# Variants of a minibinder against an AIM24 family protein

The target was an AIM24 family protein from Planctomycetota.

Target sequence: MAEFRVHKLEGMQYVDIHLDNETARAEAGAFSYMTGEITMHSRLIPSIGGLIKSLLADEAVYRPTYTGTGVITLESSLGGFHILDLDGESWILERGTYWASEGSVEVSYHRERFLTSLYAGEGLIYLQTKVRGHGKVALTTRGPVEELTLERGKSLVAEGMYVIARTPDVSFKIRRPTKNFFGRYTSGEGWVRVYEGPGKVLLNPAPYWRYWMMVQRGDADYPSQTTF

Starting binder sequence: SNANLRLLRAPPARLEQMVAIVDARLPQSGELGREDRDAVYIFYYEVGQAYAAKGGYKARTLDLLRRAERYIEPDDPEAADLTRRIIARARQ

Predicted complex (target, then binder):
Amino acid sequence: MAEFRVHKLEGMQYVDIHLDNETARAEAGAFSYMTGEITMHSRLIPSIGGLIKSLLADEAVYRPTYTGTGVITLESSLGGFHILDLDGESWILERGTYWASEGSVEVSYHRERFLTSLYAGEGLIYLQTKVRGHGKVALTTRGPVEELTLERGKSLVAEGMYVIARTPDVSFKIRRPTKNFFGRYTSGEGWVRVYEGPGKVLLNPAPYWRYWMMVQRGDADYPSQTTF
Amino acid sequence: SNANLRLLRAPPARLEQMVAIVDARLPQSGELGREDRDAVYIFYYEVGQAYAAKGGYKARTLDLLRRAERYIEPDDPEAADLTRRIIARARQ
């Protein structure tokens, strides 16, 4: 039973994972250092699916596993982290939200398909990470996290990446705003995310300003955090 | 997303490089599981769409979209319907 600890230091947060003859998985590039008797298994040759996701979407090609006894320390973040503790349920994670999980948690992909205007060649296929099973999952965040329950027929509309996770029965759509839907989105630049219950979502309703500064710099090396 | 926009802006030489990488790897993968088949579908679909957006690449667009069709799971009529509509549009 791996222990996930979130530390706060000088306005930064980081996760470490305490293993006692256990296995954990982490996002590519999340690893910082480890102590103890831990073996890292990194798939040197990714599956064709992993290769394709790297080519198309800047998703991690692989997520190495770590097995043994000791402590794995992961890279810090200005946005922070949230720990889910799964007891048989599933969550669909926004792109760039997966950080680490216990080895018992199944990590897979969920595909959303949207019809949009074909004038720009957009037949949008949107890939998101799905987690299922038993154990802990660490999520990257942009500030404090709230859980909201959506009743059947009730919707949440968000511009940008305020929703970081949803349960599978929550419907998810990406739309361009129109004057009739939201008059003030008629500039035509933003995409709107619509979530309809029943189910739960995790939100960052008040992102840390430091995180927004990092995103606003347009860092090309911020790959899985495509804001839209 | 930004990833999709980068693909649409990619020059044909970059798109061909990506196709070459996938085409080289695909025979070495053996039997594909469901997730890998879906990824291959998405790849050919997205690159085909990138060519469609450029204009003047009708034959390549159709070739890639028809490759994508081969990887659609039988229980995914939405993918089949979408891809057929895109192929029909590309023929015009």

Every structure and every effect on binding described here was computed by a predictive model, and none was measured.

## Round 1: Y41W

Y41W, in helix 3 of the binder, was far superior to the starting design by the score. The tyrosine had rested on target I125, whereas the tryptophan covered both I125 and R111. A broad indole probably suited this surface because it could span an aliphatic side chain and an arginine at once. Elsewhere, binder L8 and E46 reached target L124, and binder E35 met target Y109. This variant became the parent sequence.

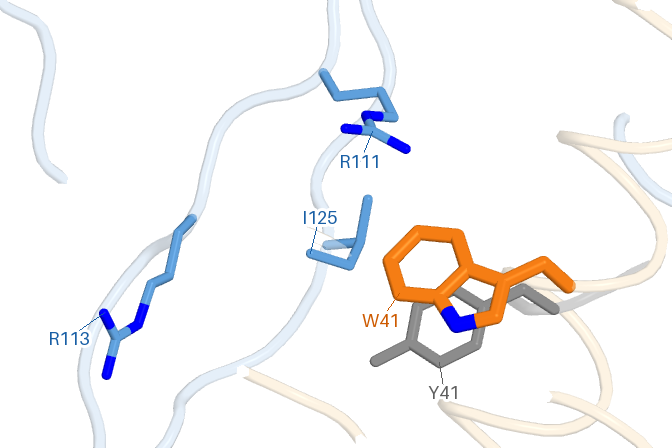
Y41W is shown with target R111, R113 and I125, with the old side chain in gray, the new one in orange and the target's residues in blue. Dashes in these pictures mark polar contacts in a single prediction; the description keeps to bonds found in a majority of the models.

## Round 2: R89M

In helix 5, R89M was computed to be unfavorable. The arginine had formed a salt bridge with target E122 and a hydrogen bond to the backbone of target A120, while methionine found no lasting partner. With neither a charge nor a side-chain donor, it presumably had little to offer this loop. The parent sequence kept R89.

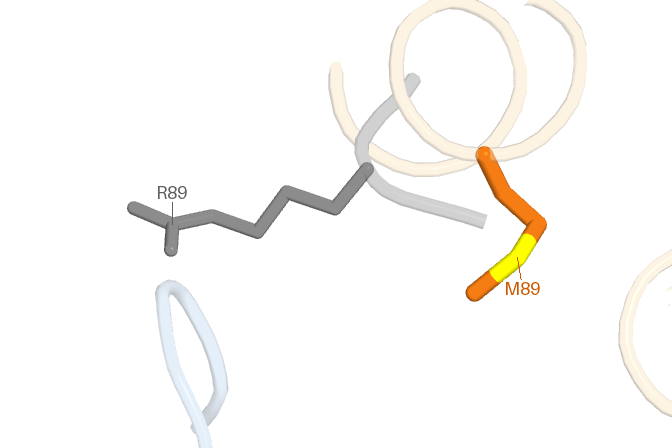
R89M is shown with the old binder superimposed on the new pose.

## Round 3: A39L

The helix 3 mutation A39L was predicted to be helpful. Alanine had reached only target I52, but leucine extended to G49, K53 and Y109 as well. It appeared to fill space between the target's helix and a neighboring strand, which may have outweighed the loss of contact between binder I42 and target L127. A39L joined Y41W in the parent sequence.

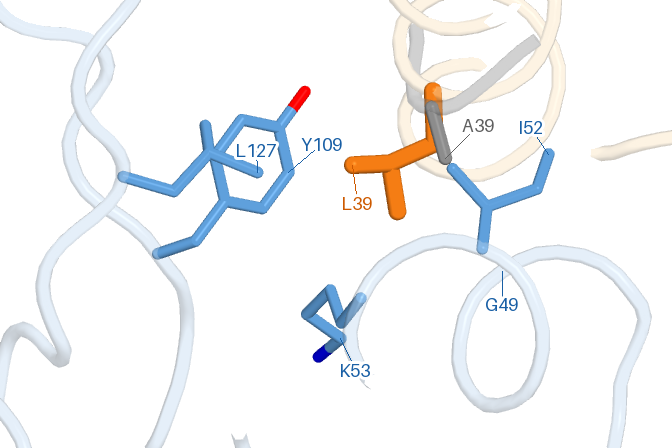
A39L is shown among target G49, I52, K53, Y109 and L127.

## Round 4: I42K+Y45L

Together, I42K+Y45L in helix 3 were predicted to be very harmful. Binder I42 had lain against target R111 and I125. The lysine instead paired with target D58, bonded to the I125 backbone and touched L127, while leucine at 45 preserved the tyrosine's contact with I125. Meanwhile, binder N4 and E46 lost their own hydrogen bonds to that backbone. Putting a charge in a largely nonpolar spot may have disrupted the surrounding network, although the smaller residue at 45 could also have contributed. Neither mutation was kept.

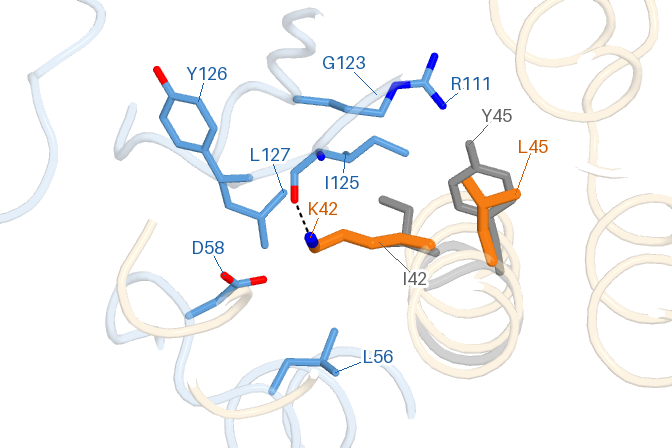
I42K+Y45L is shown with target L56, D58, R111, G123, I125, Y126 and L127.

## Round 5: S1Q

At the binder's N terminus, S1Q left the score about where it was. Serine had only grazed target F228, and glutamine did no more with target E189, so this side chain seemed to matter little. A salt bridge appeared between binder E35 and target K53 without evident benefit, and S1 stayed.

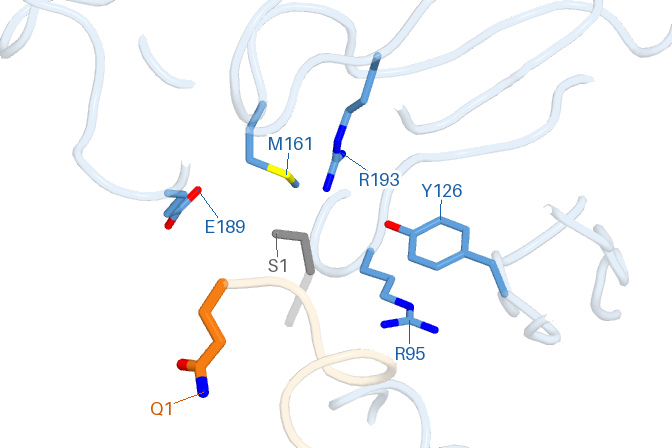
S1Q is shown with target R95, Y126, M161, E189 and R193.

## Round 6: D36T

D36T, early in helix 3, was predicted to be harmless. The aspartate had sat against target I48 and hydrogen-bonded to the G49 backbone, whereas threonine only brushed those residues. The contacts alone did not explain why this cost so little. The parent sequence was unchanged.

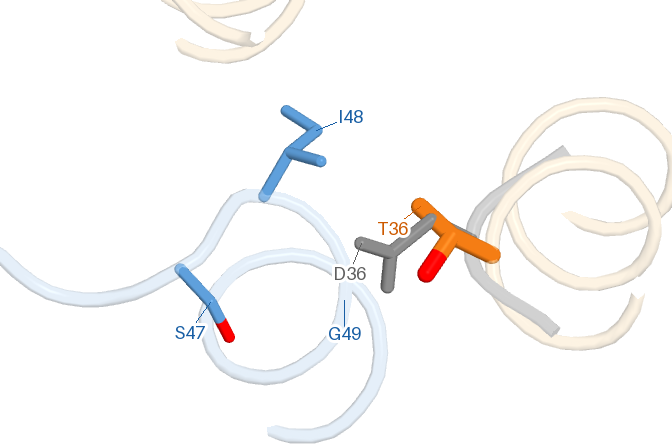
D36T is shown beside target S47, I48 and G49.

## Round 7: N4I+E35Y

The pair N4I+E35Y was inferior to the parent sequence by the score. In helix 1, binder N4 had hydrogen-bonded to target R95 and the I125 backbone while leaning on L124. Isoleucine kept the L124 contact and added Y126, but could make neither bond. In helix 3, tyrosine at 35 stayed on target Y109, touched S108 and bonded to E106. The lost asparagine bonds were a plausible cause, though the two mutations were not separated. Both were dropped.

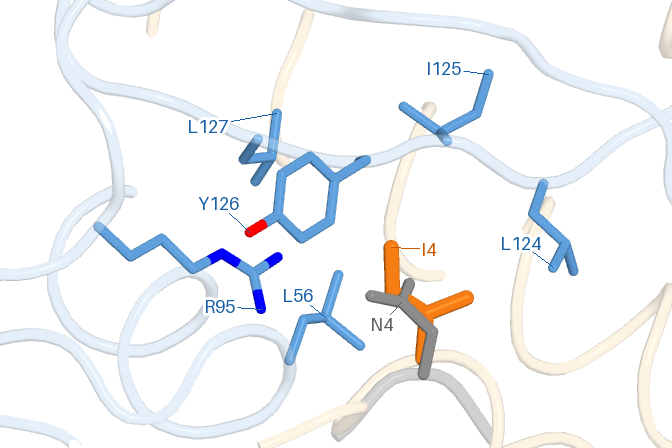
N4I is shown with target L56, R95, L124, I125, Y126 and L127.

## Round 8: N4L+W41V

N4L+W41V was computed to be unfavorable. Leucine at 4 gave up the asparagine's hydrogen bonds and its contact with target L124, and merely skimmed target G121. Valine at 41 still met target I125 but fell short of R111. The binder also shifted on the target, and its R6 lost a salt bridge to target D58. Either the missing polar group or the missing ring could have unsettled the pose, and the parent sequence retained N4 and W41.

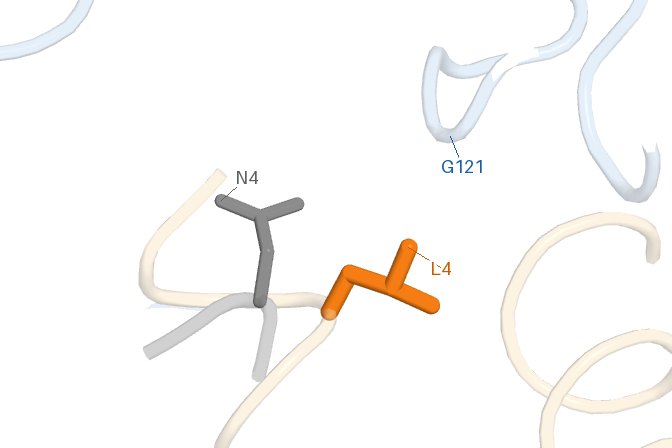
N4L is shown near target G121, with the old binder superimposed on the new pose.

## Round 9: E35S+D76W

Combining E35S in helix 3 with the loop mutation D76W was predicted to be harmful. The short serine nearly lost touch with target Y109. Tryptophan at 76 lay against target R111 in place of the aspartate's salt bridge, and R111 also lost its contacts with binder W41 and E78. This suggested that the arginine was better served by acidic neighbors than by another indole, although E35S may have shared the blame. The pair was not carried forward.

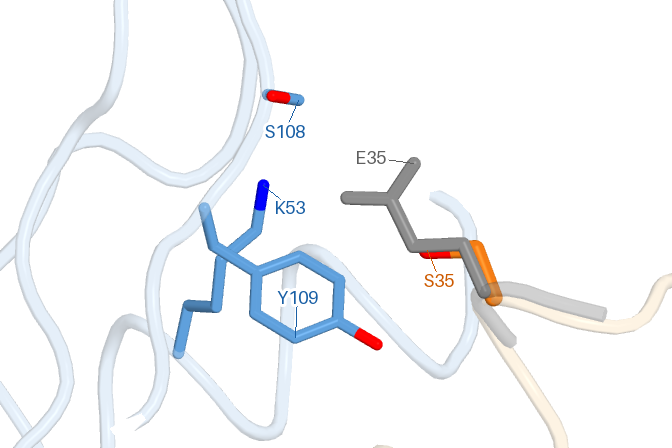
E35S is shown with target K53, S108 and Y109.

## Round 10: A3P+E46N

By the score, A3P+E46N was superior to the parent sequence. At the start of helix 1, where proline is generally well tolerated, the new ring settled against target A57 and R95, replacing alanine's glancing contacts. In helix 3, asparagine at 46 kept the glutamate's hydrogen bond to the backbone of target I125 and its packing there, while exchanging target L56 for L124.

Nearby, the backbone of binder S1 bonded to target R95, and binder N4 reached target Y126. A better seated N terminus could have explained the gain, as could a neutral amide replacing a charge among nonpolar residues, but neither mutation was tested alone. Both entered the parent sequence.

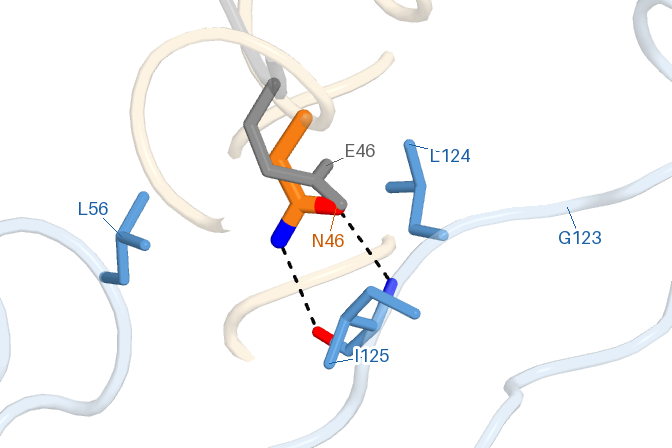
E46N is shown with target L56, G123, L124 and I125.

## Round 11: F43Y

Adding a hydroxyl in helix 3 through F43Y was computed to be neutral. Both rings lay on target I52 and L56, and tyrosine also reached L55. Phenylalanine apparently covered enough of this hydrophobic helix face already, and it remained in the parent sequence.

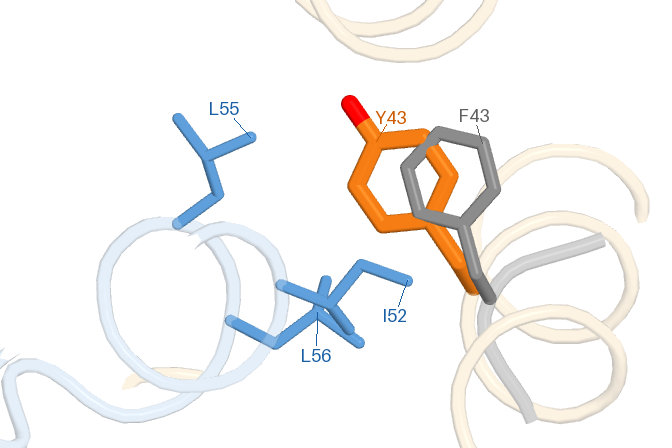
F43Y is shown against target I52, L55 and L56.

## Round 12: N2S+L32I

Two loop mutations, N2S+L32I, were together predicted to be harmless. Binder N2 had made only faint contacts, including with target R95, F114 and Y126, and serine kept just a trace of the one with R95. At 32, leucine and isoleucine alike hardly reached target I48. Both positions seemed peripheral, and neither mutation was adopted.

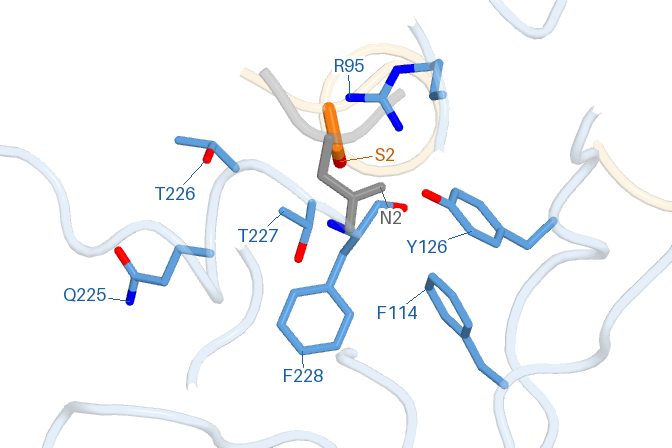
N2S is shown with target R95, F114, Y126 and Q225 through F228.

## Round 13: Q49K

Q49K, farther along helix 3, was about level with the parent sequence by the score. Like glutamine, lysine hydrogen-bonded to the backbone of target G123 and lay along L124, and it added some packing on G123. A long side chain ending in a donor appeared sufficient here. Binder L82 and R85 lost contact with target E122 at no clear net cost, and Q49 was retained.

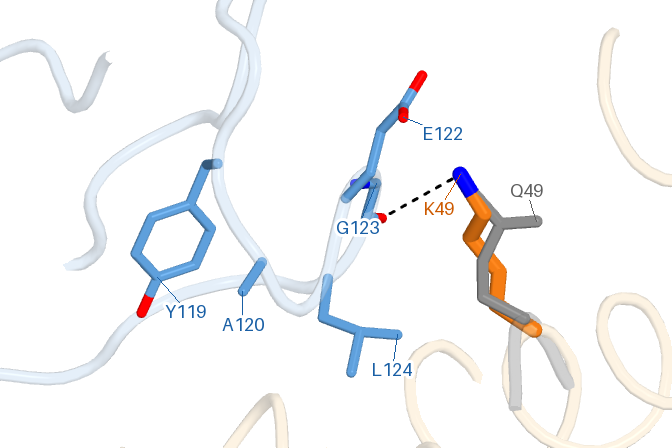
Q49K is shown with target Y119, A120, E122, G123 and L124.

## Round 14: L39W+N46F

L39W+N46F, which put two aromatic rings on helix 3, was computed to be strongly unfavorable. Tryptophan touched the same target residues as leucine: G49, I52, K53, Y109 and L127. Phenylalanine lay on target L56 and I125 but could not make the asparagine's bond to the I125 backbone.

Helix 1 lost contacts too, as binder N4, R6 and L8 parted from target Y126, D58 and L124, respectively. Extra bulk at either site may have pushed that helix away, and the missing hydrogen bond may have added to the penalty. The parent sequence kept L39 and N46.

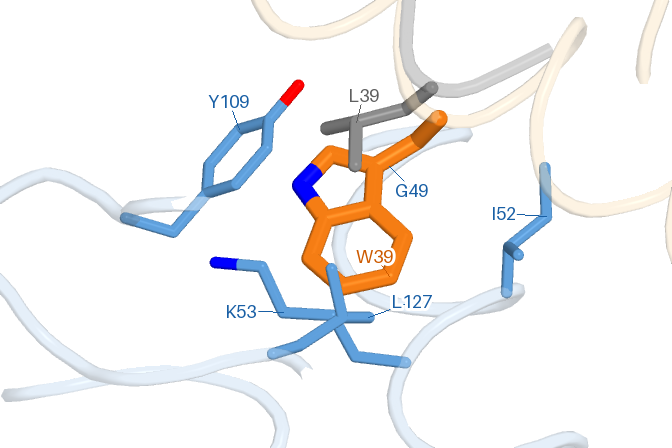
L39W is shown among target G49, I52, K53, Y109 and L127.

## Round 15: D38Q+L82E

The variant D38Q+L82E was inferior by the score. In helix 3, glutamine at 38 preserved a hydrogen bond to target Y109 but lost the aspartate's packing on that ring and its salt bridge to target R111. In helix 5, binder L82 had lain against target R113 and E122, whereas glutamate met F114 instead. Binder R85 and I86 also let go of E122, perhaps because the new acid repelled it. Either change in charge could have been responsible, and both were discarded.

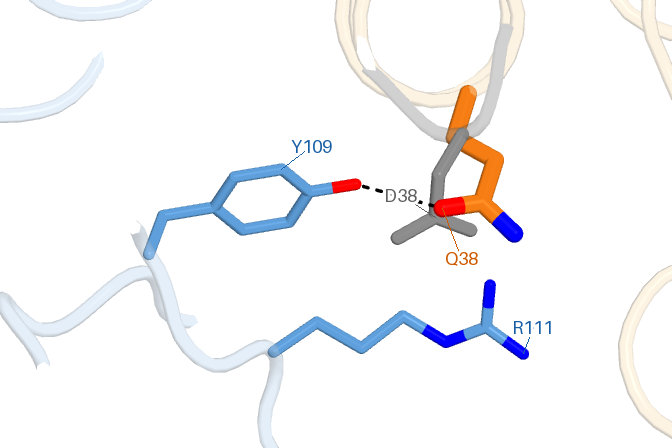
D38Q is shown with target Y109 and R111.

## Round 16: F43L

Removing a helix 3 ring with F43L was predicted to be harmless. Leucine held the same contacts with target I52 and L56, and binder V22 now touched I52 as well. Taken with F43Y, this suggested that a sizable hydrophobic side chain sufficed, aromatic or not. F43 stayed in place.

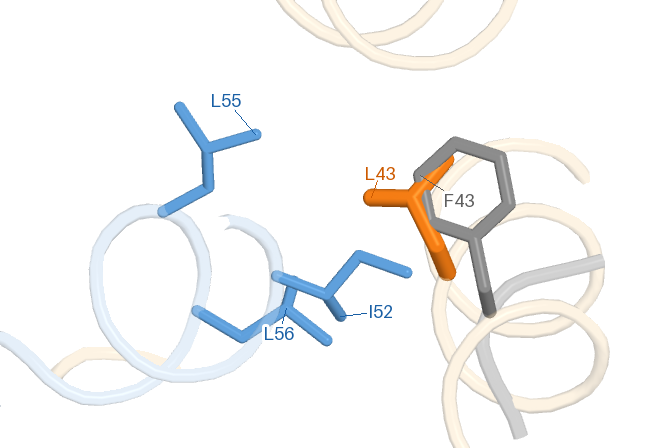
F43L is shown against target I52, L55 and L56.

## Round 17: L8R

In helix 1, L8R made no appreciable difference to the score. Leucine had rested on target Y119 and L124, while arginine turned to form a salt bridge with target E122. Binder R89 lost its own bridge to E122, so the glutamate seemed simply to have changed partners. The mutation was not kept.

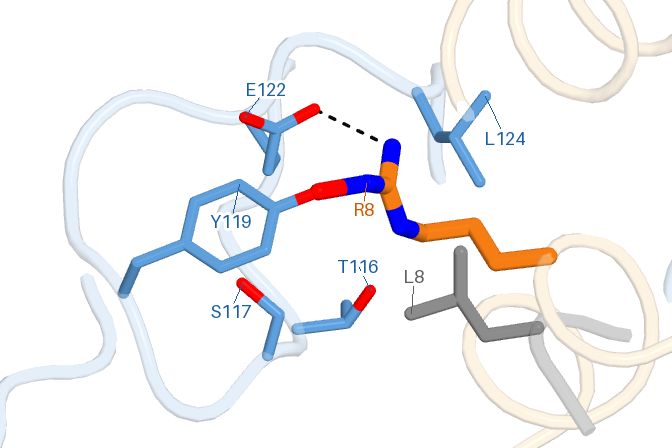
L8R is shown with target T116, S117, Y119, E122 and L124.

## Round 18: S29A

S29A, in helix 2, was computed to be neither favorable nor unfavorable. Serine and alanine both sat against target I48, which implied that the hydroxyl contributed little. The parent sequence again stood.

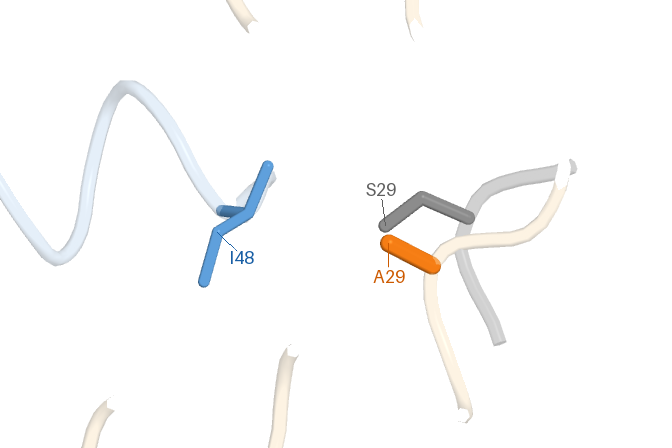
S29A is shown beside target I48.

## The best design and what the target wants

The best design was the parent sequence established in round 10. It carried A3P+A39L+Y41W+E46N, was far superior to the start by the score, and had a confidently predicted interface.

Final binder sequence: SNPNLRLLRAPPARLEQMVAIVDARLPQSGELGREDRDLVWIFYYNVGQAYAAKGGYKARTLDLLRRAERYIEPDDPEAADLTRRIIARARQ

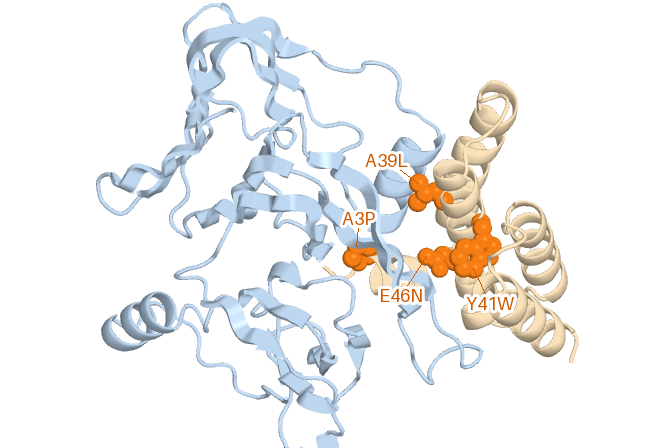
The whole final complex is shown with the target in pale blue, the binder in pale orange and the side chains that differ from the start as orange spheres.

The predictions favored a binder whose helix 3 laid hydrophobic side chains across both the target's helix around I52 and its strands bearing Y109, R111 and I125. The clearest evidence, from single mutations, supported a broad tryptophan at binder position 41 and leucine rather than alanine at 39. Isoleucine at 42 belonged to the same patch, and position 43 accepted phenylalanine, tyrosine or leucine.

Around that core, the favored designs matched the target's exposed backbone and charges. Binder asparagines at 4 and 46 bonded to the backbone of target I125, while binder Y45 and a glutamine or lysine at 49 bonded to that of G123. Acids at binder 38 and 76 faced target R111, binder R6 faced D58, and binder R85 and R89 faced E122, with nonpolar L82 alongside. Of these, only R89 was shown to matter by a single mutation, and the predicted benefit of N46 could not be separated from that of proline at 3.

The predictions argued against replacing R89 with a nonpolar residue. Less directly, because the mutations came in pairs, they disfavored a charge at 42 with a smaller residue at 45, and bulky rings at 39 and 46, which were the two largest setbacks. Variants that made position 4 aliphatic or removed an acid facing target R111 also fared worse, with the same caveat. Binder positions 1, 2, 8, 29, 32 and 36 tolerated the substitutions tried, and an added contact was not in itself a sign of better predicted binding.